The target was a plasmid stabilization protein from Bacteroidota, possibly a single domain of it, with this sequence: MEITVLWSDSAISDLQDIHDYYLAKASLKVANKIVTYIVDKSLLLSKNPRIGQTETLLKHKKEEIRYLVEGNYKIVYVIEGQIVFIATIFDCRQDPNKLAKKKI

Its site combined helices and strands, mixing hydrophobic side chains with polar and acidic ones. The binder was a nanobody (VHH) that started as: QVQLVESGGGLVQPGGSLRLSCAASGFSFRFSIIYWVRQPPGKGLEWVSGIIIITGNTIYADSVEGRFTIIRDNDKKMVYLQMTSLKTEDTAVYYCAKGHFDRSGPVITYEGQGTQVTVSS

Structure prediction before any mutation:
Amino acid sequence: MEITVLWSDSAISDLQDIHDYYLAKASLKVANKIVTYIVDKSLLLSKNPRIGQTETLLKHKKEEIRYLVEGNYKIVYVIEGQIVFIATIFDCRQDPNKLAKKKI
Amino acid sequence: QVQLVESGGGLVQPGGSLRLSCAASGFSFRFSIIYWVRQPPGKGLEWVSGIIIITGNTIYADSVEGRFTIIRDNDKKMVYLQMTSLKTEDTAVYYCAKGHFDRSGPVITYEGQGTQVTVSS
């Protein structure tokens, strides 16, 4: 049985925002590398969806919500059966309450 | 403006093969999710396949898994649907669509004009 990793529109938009930021701030090479690291980290979930930590800010929800860390970013995902759903790529340098509001 | 243009449809015998093309423009292809959906005669839209362009992750409807392959070409901003072992029930207008996944499944936001696939003896 293989775990399917899917990405929400919000998570795809977050990747695009990250890429745009580093493209402007640094270079295309840096922007591509950072996005690649985030994507590659998320692919680990197809083998073991529970390698991430439980997201305590979203603990009140019925869903199983976890995250992986890559650089300054949380890869926040939901486990539902054989599907891992990437919900958002959250910048850890932001106020953590923004993550709680994003999910509510 | 978002544009999705399908091509490659035609008449084919059962057991045959066909490759559909979807040309994308007017949006960030790399940061998108592209689907193939189809409309059989006298029926509603059926989801066929999807690909998350940035990751290359693919997903297929049970009825086509193992027979159809969705393929991306990032340089040309193209998505293909390679169809093999075609059956008469695959007869439909095939659409390329842009959308997203939610936990209930794919959600389609845009469709192209469609390309007709007819599988008949």
């Amino acid at each position: 049985m293989e775990i399917t990793v899917l990405w929400s529109d919000s998570a795809i938009s977050d990747l695009q925002d990250i890429h745009d930021y580093y493209l402007a701030k640094a270079s295309l090479k840096v922007a591509n590398k950072i996005v690649t690291y985030i994507v590659d980290k998320s692919l680990l979930l197809s083998k073991n969806p529970r390698i991430g930590q439980t997201e305590t800010l979203l603990k009140h929800k019925k869903e199983e919500i976890r995250y992986l860390v890559e650089g300054n970013y949380k890869i926040v995902y939901v486990i539902e059966g054989q599907i891992v759903f990437i919900a958002t790529i959250f910048d850890c340098r932001q106020d953590p309450n923004k993550l709680a509001k994003k999910k509510i | 403006q978002v544009q999705l243009v399908e091509s490659g449809g035609g008449l084919v015998q059962p057991g045959g093969s066909l490759r559909l093309s979807c040309a994308a423009s007017g949006f960030s292809f790399r940061f998108s999710i592209i689907y193939w959906v189809r409309q059989p005669p006298g029926k509603g839209l059926e989801w066929v396949s999807g690909i998350i362009i940035i990751t290359g992750n693919t997903i297929y409807a049970d009825s086509v898994e193992g027979r159809f392959t969705i393929i991306r070409d990032n340089d040309k901003k193209m998505v293909y649907l390679q169809m093999t072992s075609l059956k008469t029930e695959d007869t439909a207008v095939y659409y390329c669509a842009k959308g997203h996944f939610d936990r209930s499944g794919p959600v389609i936001t845009y469709e192209g004009q469609g390309t007709q696939v007819t599988v008949s003896s």

Every structure and binding verdict here came from computation, and none from experiment. Numbering is sequential along each chain, with no antibody scheme. Each round made substitutions in the template, the best nanobody design up to that point.

Round 1 tried F31→Y/N57→R. In CDR1, F31 had rested against target L15, Q16 and H19, while N57 in CDR2 had hydrogen-bonded to the target's V5 backbone. The variant was predicted to perform worse than the template. It could not be placed reliably, so neither the added hydroxyl nor the long, charged arginine could be singled out.

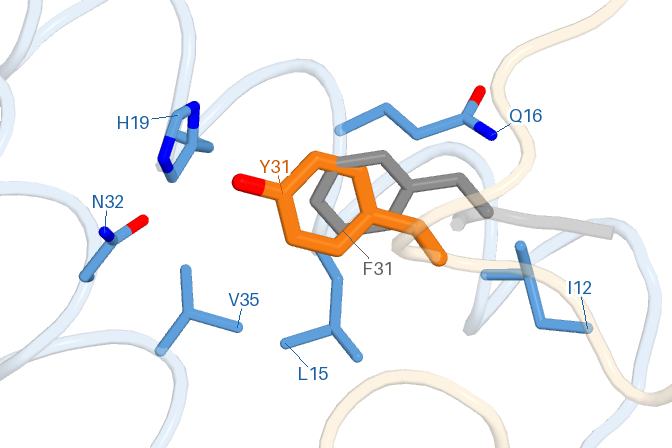
F31→Y is shown with the old side chain gray, the new one orange, and target I12, L15, Q16, H19, N32 and V35 blue. Each close-up shows one of several predicted models, with close polar atoms joined by dashes; the text goes by what most predictions agree on, which may be fewer bonds.

Round 2 made I52→T in CDR2, where isoleucine had packed against target L6 and W7. Relative to the template, modelled binding deteriorated. No dependable pose emerged, but a smaller, polar threonine probably covered those hydrophobic residues less well.

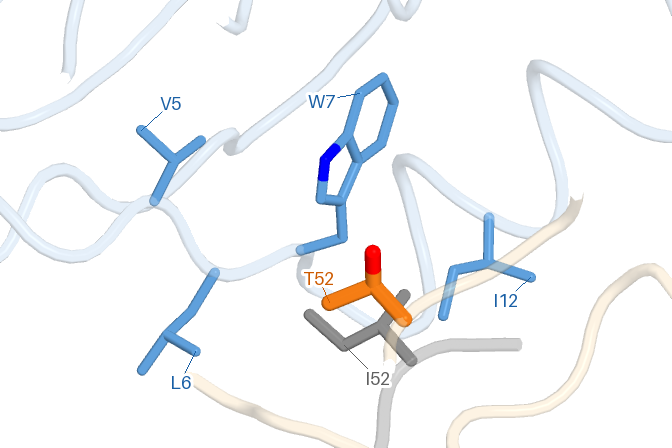
I52→T is shown beside target V5, L6, W7 and I12.

Round 3 introduced G105→R at a CDR3 position with no steady target contact. Predicted affinity increased greatly, and the variant became the template. Arginine made no lasting contact either, although binder I59 now packed against target L6. The contacts did little to explain so large a gain; replacing glycine may have restrained the loop, or the positive charge may have suited the site's acidic residues.

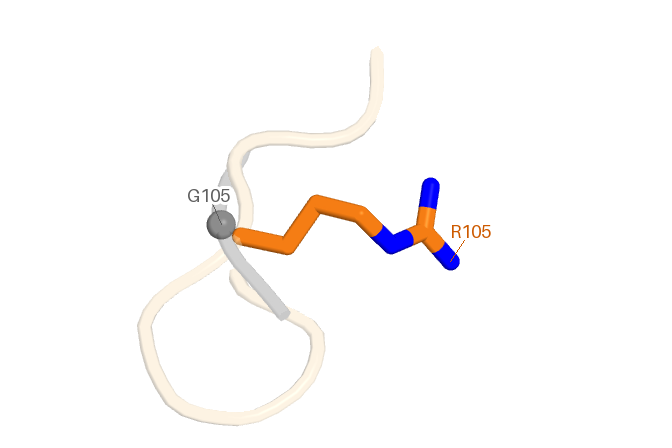
G105→R is shown with no target residue near enough to draw.

Round 4 paired N57→Q/T109→D. N57 had bonded to the backbone of target V5, while T109 in CDR3 had no consistent partner. The pair amounted to a predicted upgrade to binding and was carried forward. Q57 only grazed target T4 and V5, and D109 made no stable contact, leaving the gain unexplained.

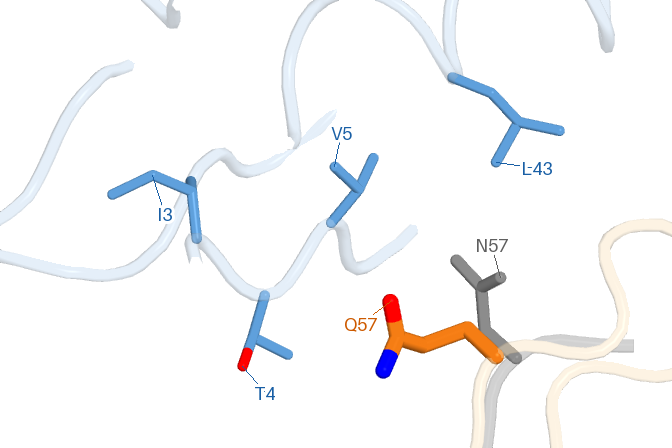
N57→Q is shown near target I3, T4, V5 and L43.

Round 5 exchanged two aromatic rings through F31→L/F101→V. F31 had lain against target L15, Q16 and H19, and F101 in CDR3 against target L6. With these substitutions, the modelled complex weakened sharply. Its geometry was uncertain, but smaller aliphatic side chains plausibly left one or both surfaces poorly covered.

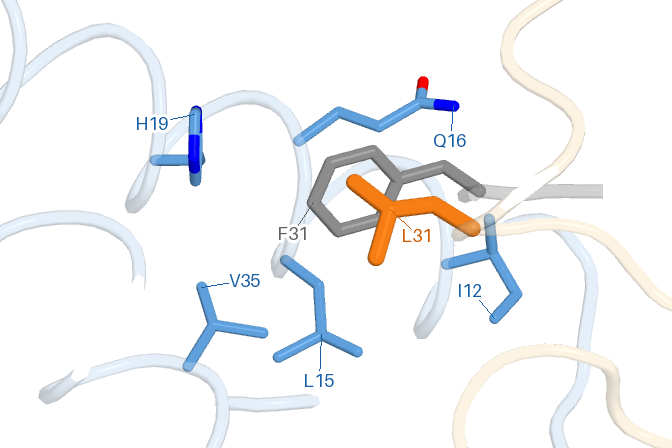
F31→L is shown with target I12, L15, Q16, H19 and V35.

Round 6 placed two glutamines in CDR1 with S28→Q/F31→Q. S28 had brushed target Q16, which F31 contacted along with L15 and H19. Against the target, the variant was predicted to perform far worse than the template. No reliable pose was found. A flexible, polar amide was probably a poor stand-in for the ring, though position 28 may have contributed.

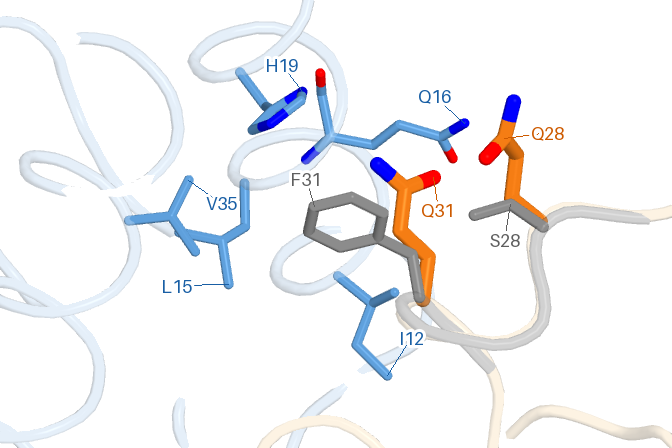
S28→Q/F31→Q is laid onto the template's pose beside target L15, Q16 and H19.

Round 7 tested I54→H/F101→E. I54 in CDR2 had touched target L15 and V35, and F101 had covered target L6. Computed binding fell far below the template's, and the variant had no convincing placement. Both substitutions brought polar groups to hydrophobic contacts, where shedding water would likely be costly.

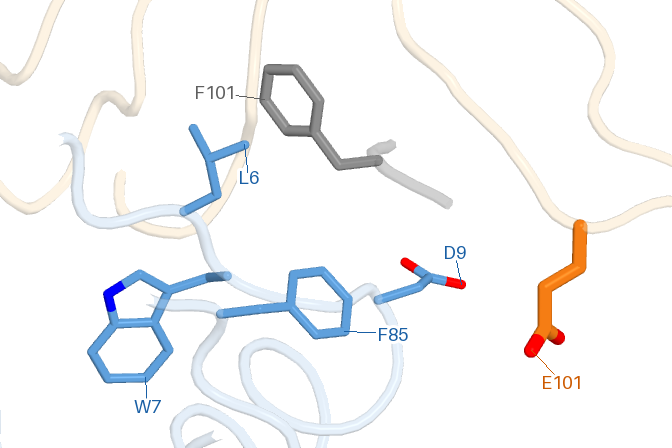
F101→E is overlaid on the template's pose near target L6, W7, D9 and F85.

Round 8 made R103→T in CDR3. The arginine had formed salt bridges with target E63 and E80, packed against V78, E80 and F85, and hydrogen-bonded to the target's I104 backbone. Predicted affinity decreased steeply. No trustworthy pose remained, but a short, neutral threonine could hardly have supplied the same reach or charge pairing.

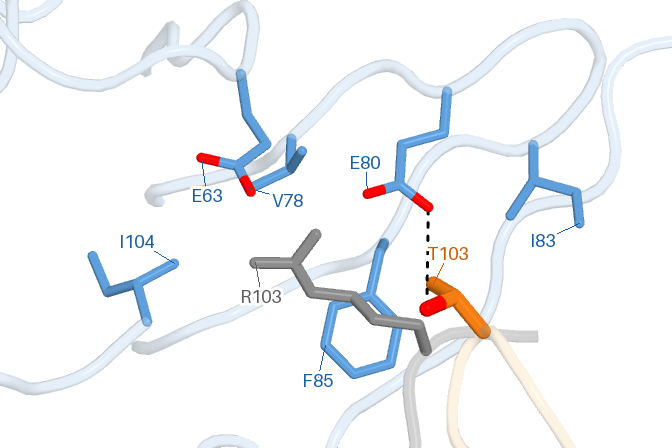
R103→T is shown among target E63, V78, E80, I83, F85 and I104.

Round 9 shortened two isoleucines with I33→T/I54→V. I33, at the end of CDR1, had packed against target I12, and I54 against target L15 and V35. This counted as an upgrade to modelled binding and gave the new template. T33 barely reached I12, and V54 kept only L15. However, binder I52 picked up packing against target W7, and Q57 gained a hydrogen bond to the target's V5 backbone. Less bulk may have let CDR2 settle against that strand, though neither substitution was tested alone.

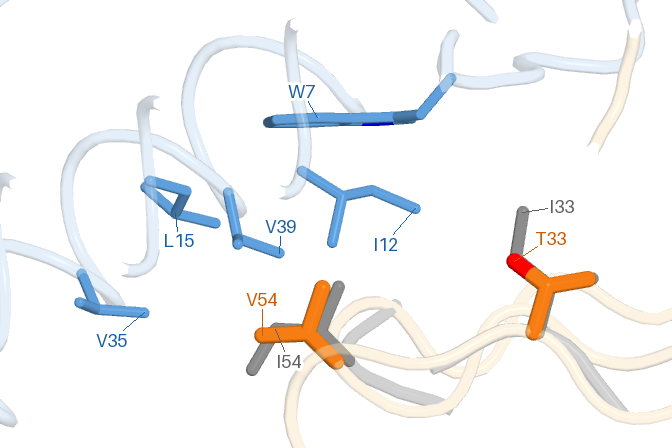
I33→T/I54→V is shown with target W7, I12, L15, V35 and V39.

Round 10 combined T33→A/R103→F. T33 had skimmed target I12, while R103 had engaged target E63, E80, F85 and the I104 backbone. Owing to the pair, the predicted complex weakened greatly, and its arrangement was unresolved. Phenylalanine offers bulk but cannot form salt bridges, a likelier cause than the loss of threonine's slight contact.

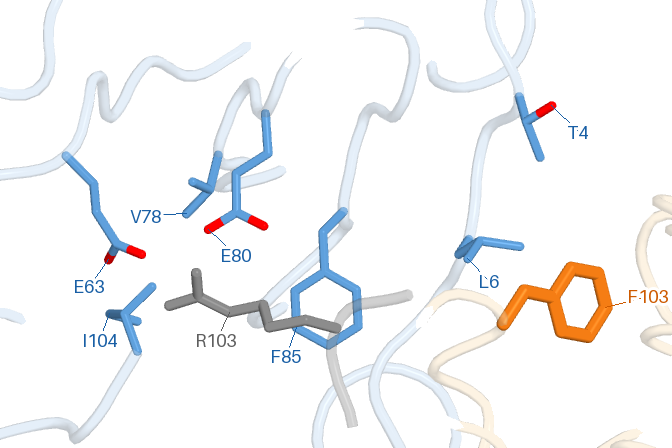
R103→F is laid onto the template's pose near target E63, V78, E80, F85 and I104.

Round 11 tried S28→F/T55→S. S28 had lightly touched target Q16, and T55 in CDR2 had sat against target W7 and V39. The variant performed far worse than the template in the predictions. F28 packed against Q16 and binder V54 reached V39, but S55 only grazed target V39 and L43, and binder R30 lost its hydrogen bond to target H19. Threonine's methyl group may have been important filling, or the new ring may have displaced CDR1.

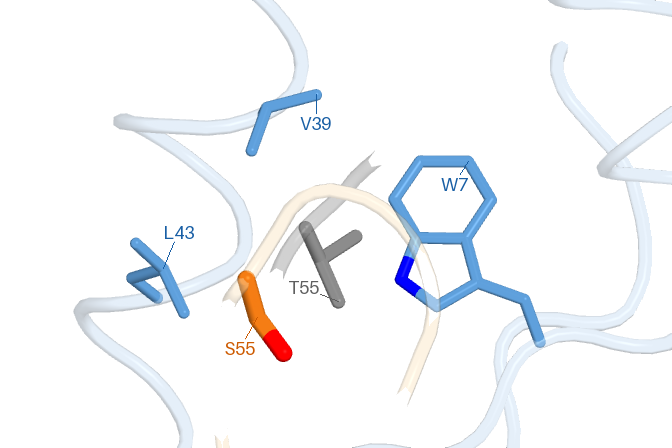
T55→S is shown beside target W7, V39 and L43.

Round 12 made R30→K in CDR1, where arginine had hydrogen-bonded to target H19 and N32. Predicted binding persisted essentially unchanged, and the template was kept. Lysine made only glancing contact with target H19, N32 and V35, suggesting that those hydrogen bonds added little, at least while a long, positive side chain remained.

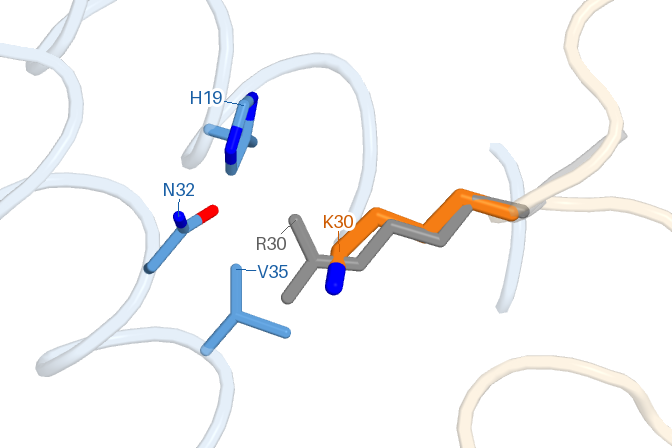
R30→K is shown beside target H19, N32 and V35.

Round 13 altered CDR3 with H100→N/R103→N. H100 had leaned on target D9, and R103 had bridged target E63 and E80 while contacting F85 and I104. The variant's computed affinity dropped heavily, with no credible pose. Asparagine lacks arginine's length and charge, which fitted the other losses at 103, although a cost at 100 could not be excluded.

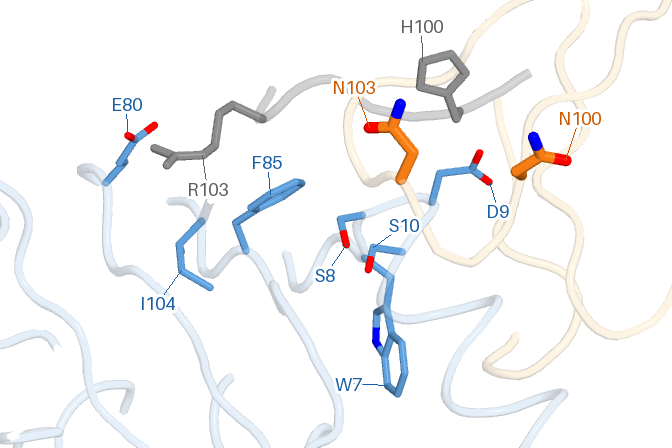
H100→N/R103→N is overlaid on the template's pose near target D9, E80, F85 and I104.

Round 14 tested F31→I/I59→F. F31 had nestled against target L15, Q16, H19 and V35, and I59, just past CDR2, against target L6. The result was a severe downgrade to predicted binding. The new contacts could not be established. Branched isoleucine may have fitted poorly where a flat ring had lain, or F59 may have crowded L6.

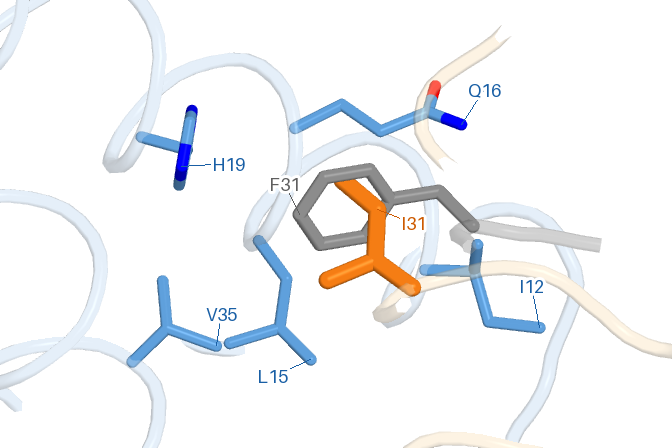
F31→I is shown with target I12, L15, Q16, H19 and V35.

Round 15 introduced I34→L/S104→R. I34, just after CDR1, had no regular target contact, and S104 in CDR3 had brushed target L6 and I83. The modelled complex held about as well as before, so the template stood. L34 still had no steady partner, while R104 hydrogen-bonded to the target's E80 backbone and packed against I83. The cost of ordering a flexible arginine perhaps offset these contacts.

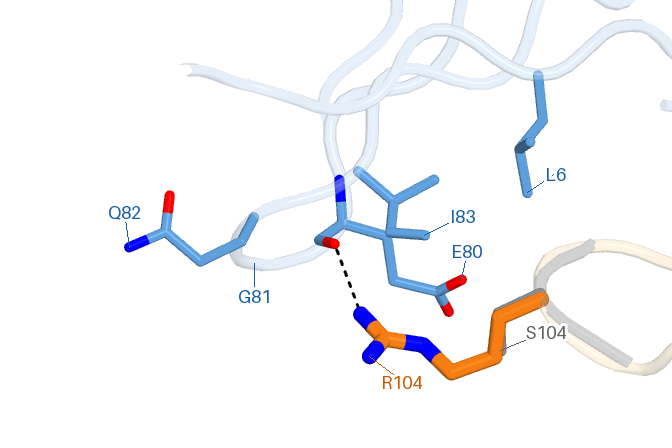
S104→R is shown near target L6, E80, G81, Q82 and I83.

Round 16 made F31→M alone, replacing the ring that had met target L15, Q16, H19 and V35. The variant was predicted to perform far worse than the template and could not be positioned with confidence. Methionine is also hydrophobic, so this helical surface probably favored phenylalanine's flat, rigid shape as well as its nonpolar character.

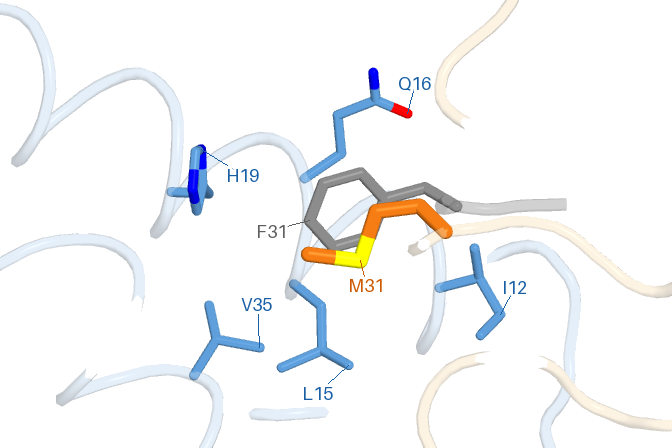
F31→M is shown with target I12, L15, Q16, H19 and V35.

The best design overall was the template from round 9, carrying I33→T/I54→V/N57→Q/G105→R/T109→D. Its interface was confidently modelled, and its predicted binding was far better than the starting design's. Its sequence was: QVQLVESGGGLVQPGGSLRLSCAASGFSFRFSTIYWVRQPPGKGLEWVSGIIIVTGQTIYADSVEGRFTIIRDNDKKMVYLQMTSLKTEDTAVYYCAKGHFDRSRPVIDYEGQGTQVTVSS

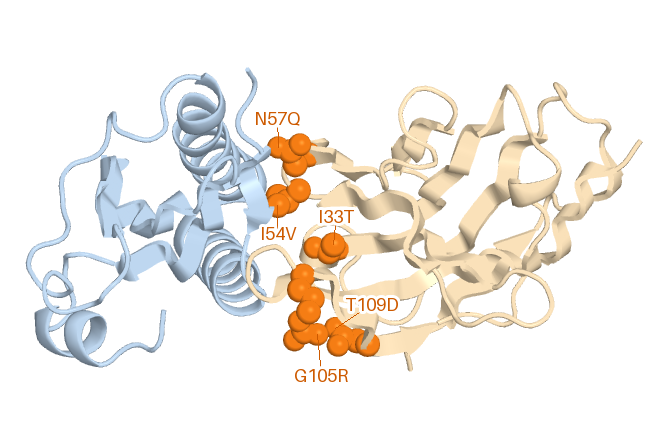
The whole final complex is shown with the target pale blue, the binder pale orange, and side chains that differ from the start as orange spheres.

Against this target, the predictions favored phenylalanine at binder position 31, lying on the helical surface of target L15, Q16, H19 and V35, and arginine at 103, reaching target E63 and E80. Every variant that replaced either ranked lower. They also favored hydrophobic cover over target L6 and W7 from binder I52, I59 and F101, with T55 against target W7 and V39 and Q57 bonded to the V5 backbone. Arginine was strongly preferred to glycine at 105 despite making no steady contact, while T33 with V54, and Q57 with D109, helped as pairs. Lysine at 30 and the L34/R104 pair were tolerated without benefit. The predictions argued against giving up the ring at 31, putting neutral residues at 103 or making 52 polar. On the evidence of paired substitutions only, they also disfavored histidine at 54, serine at 55, and valine or glutamate at 101.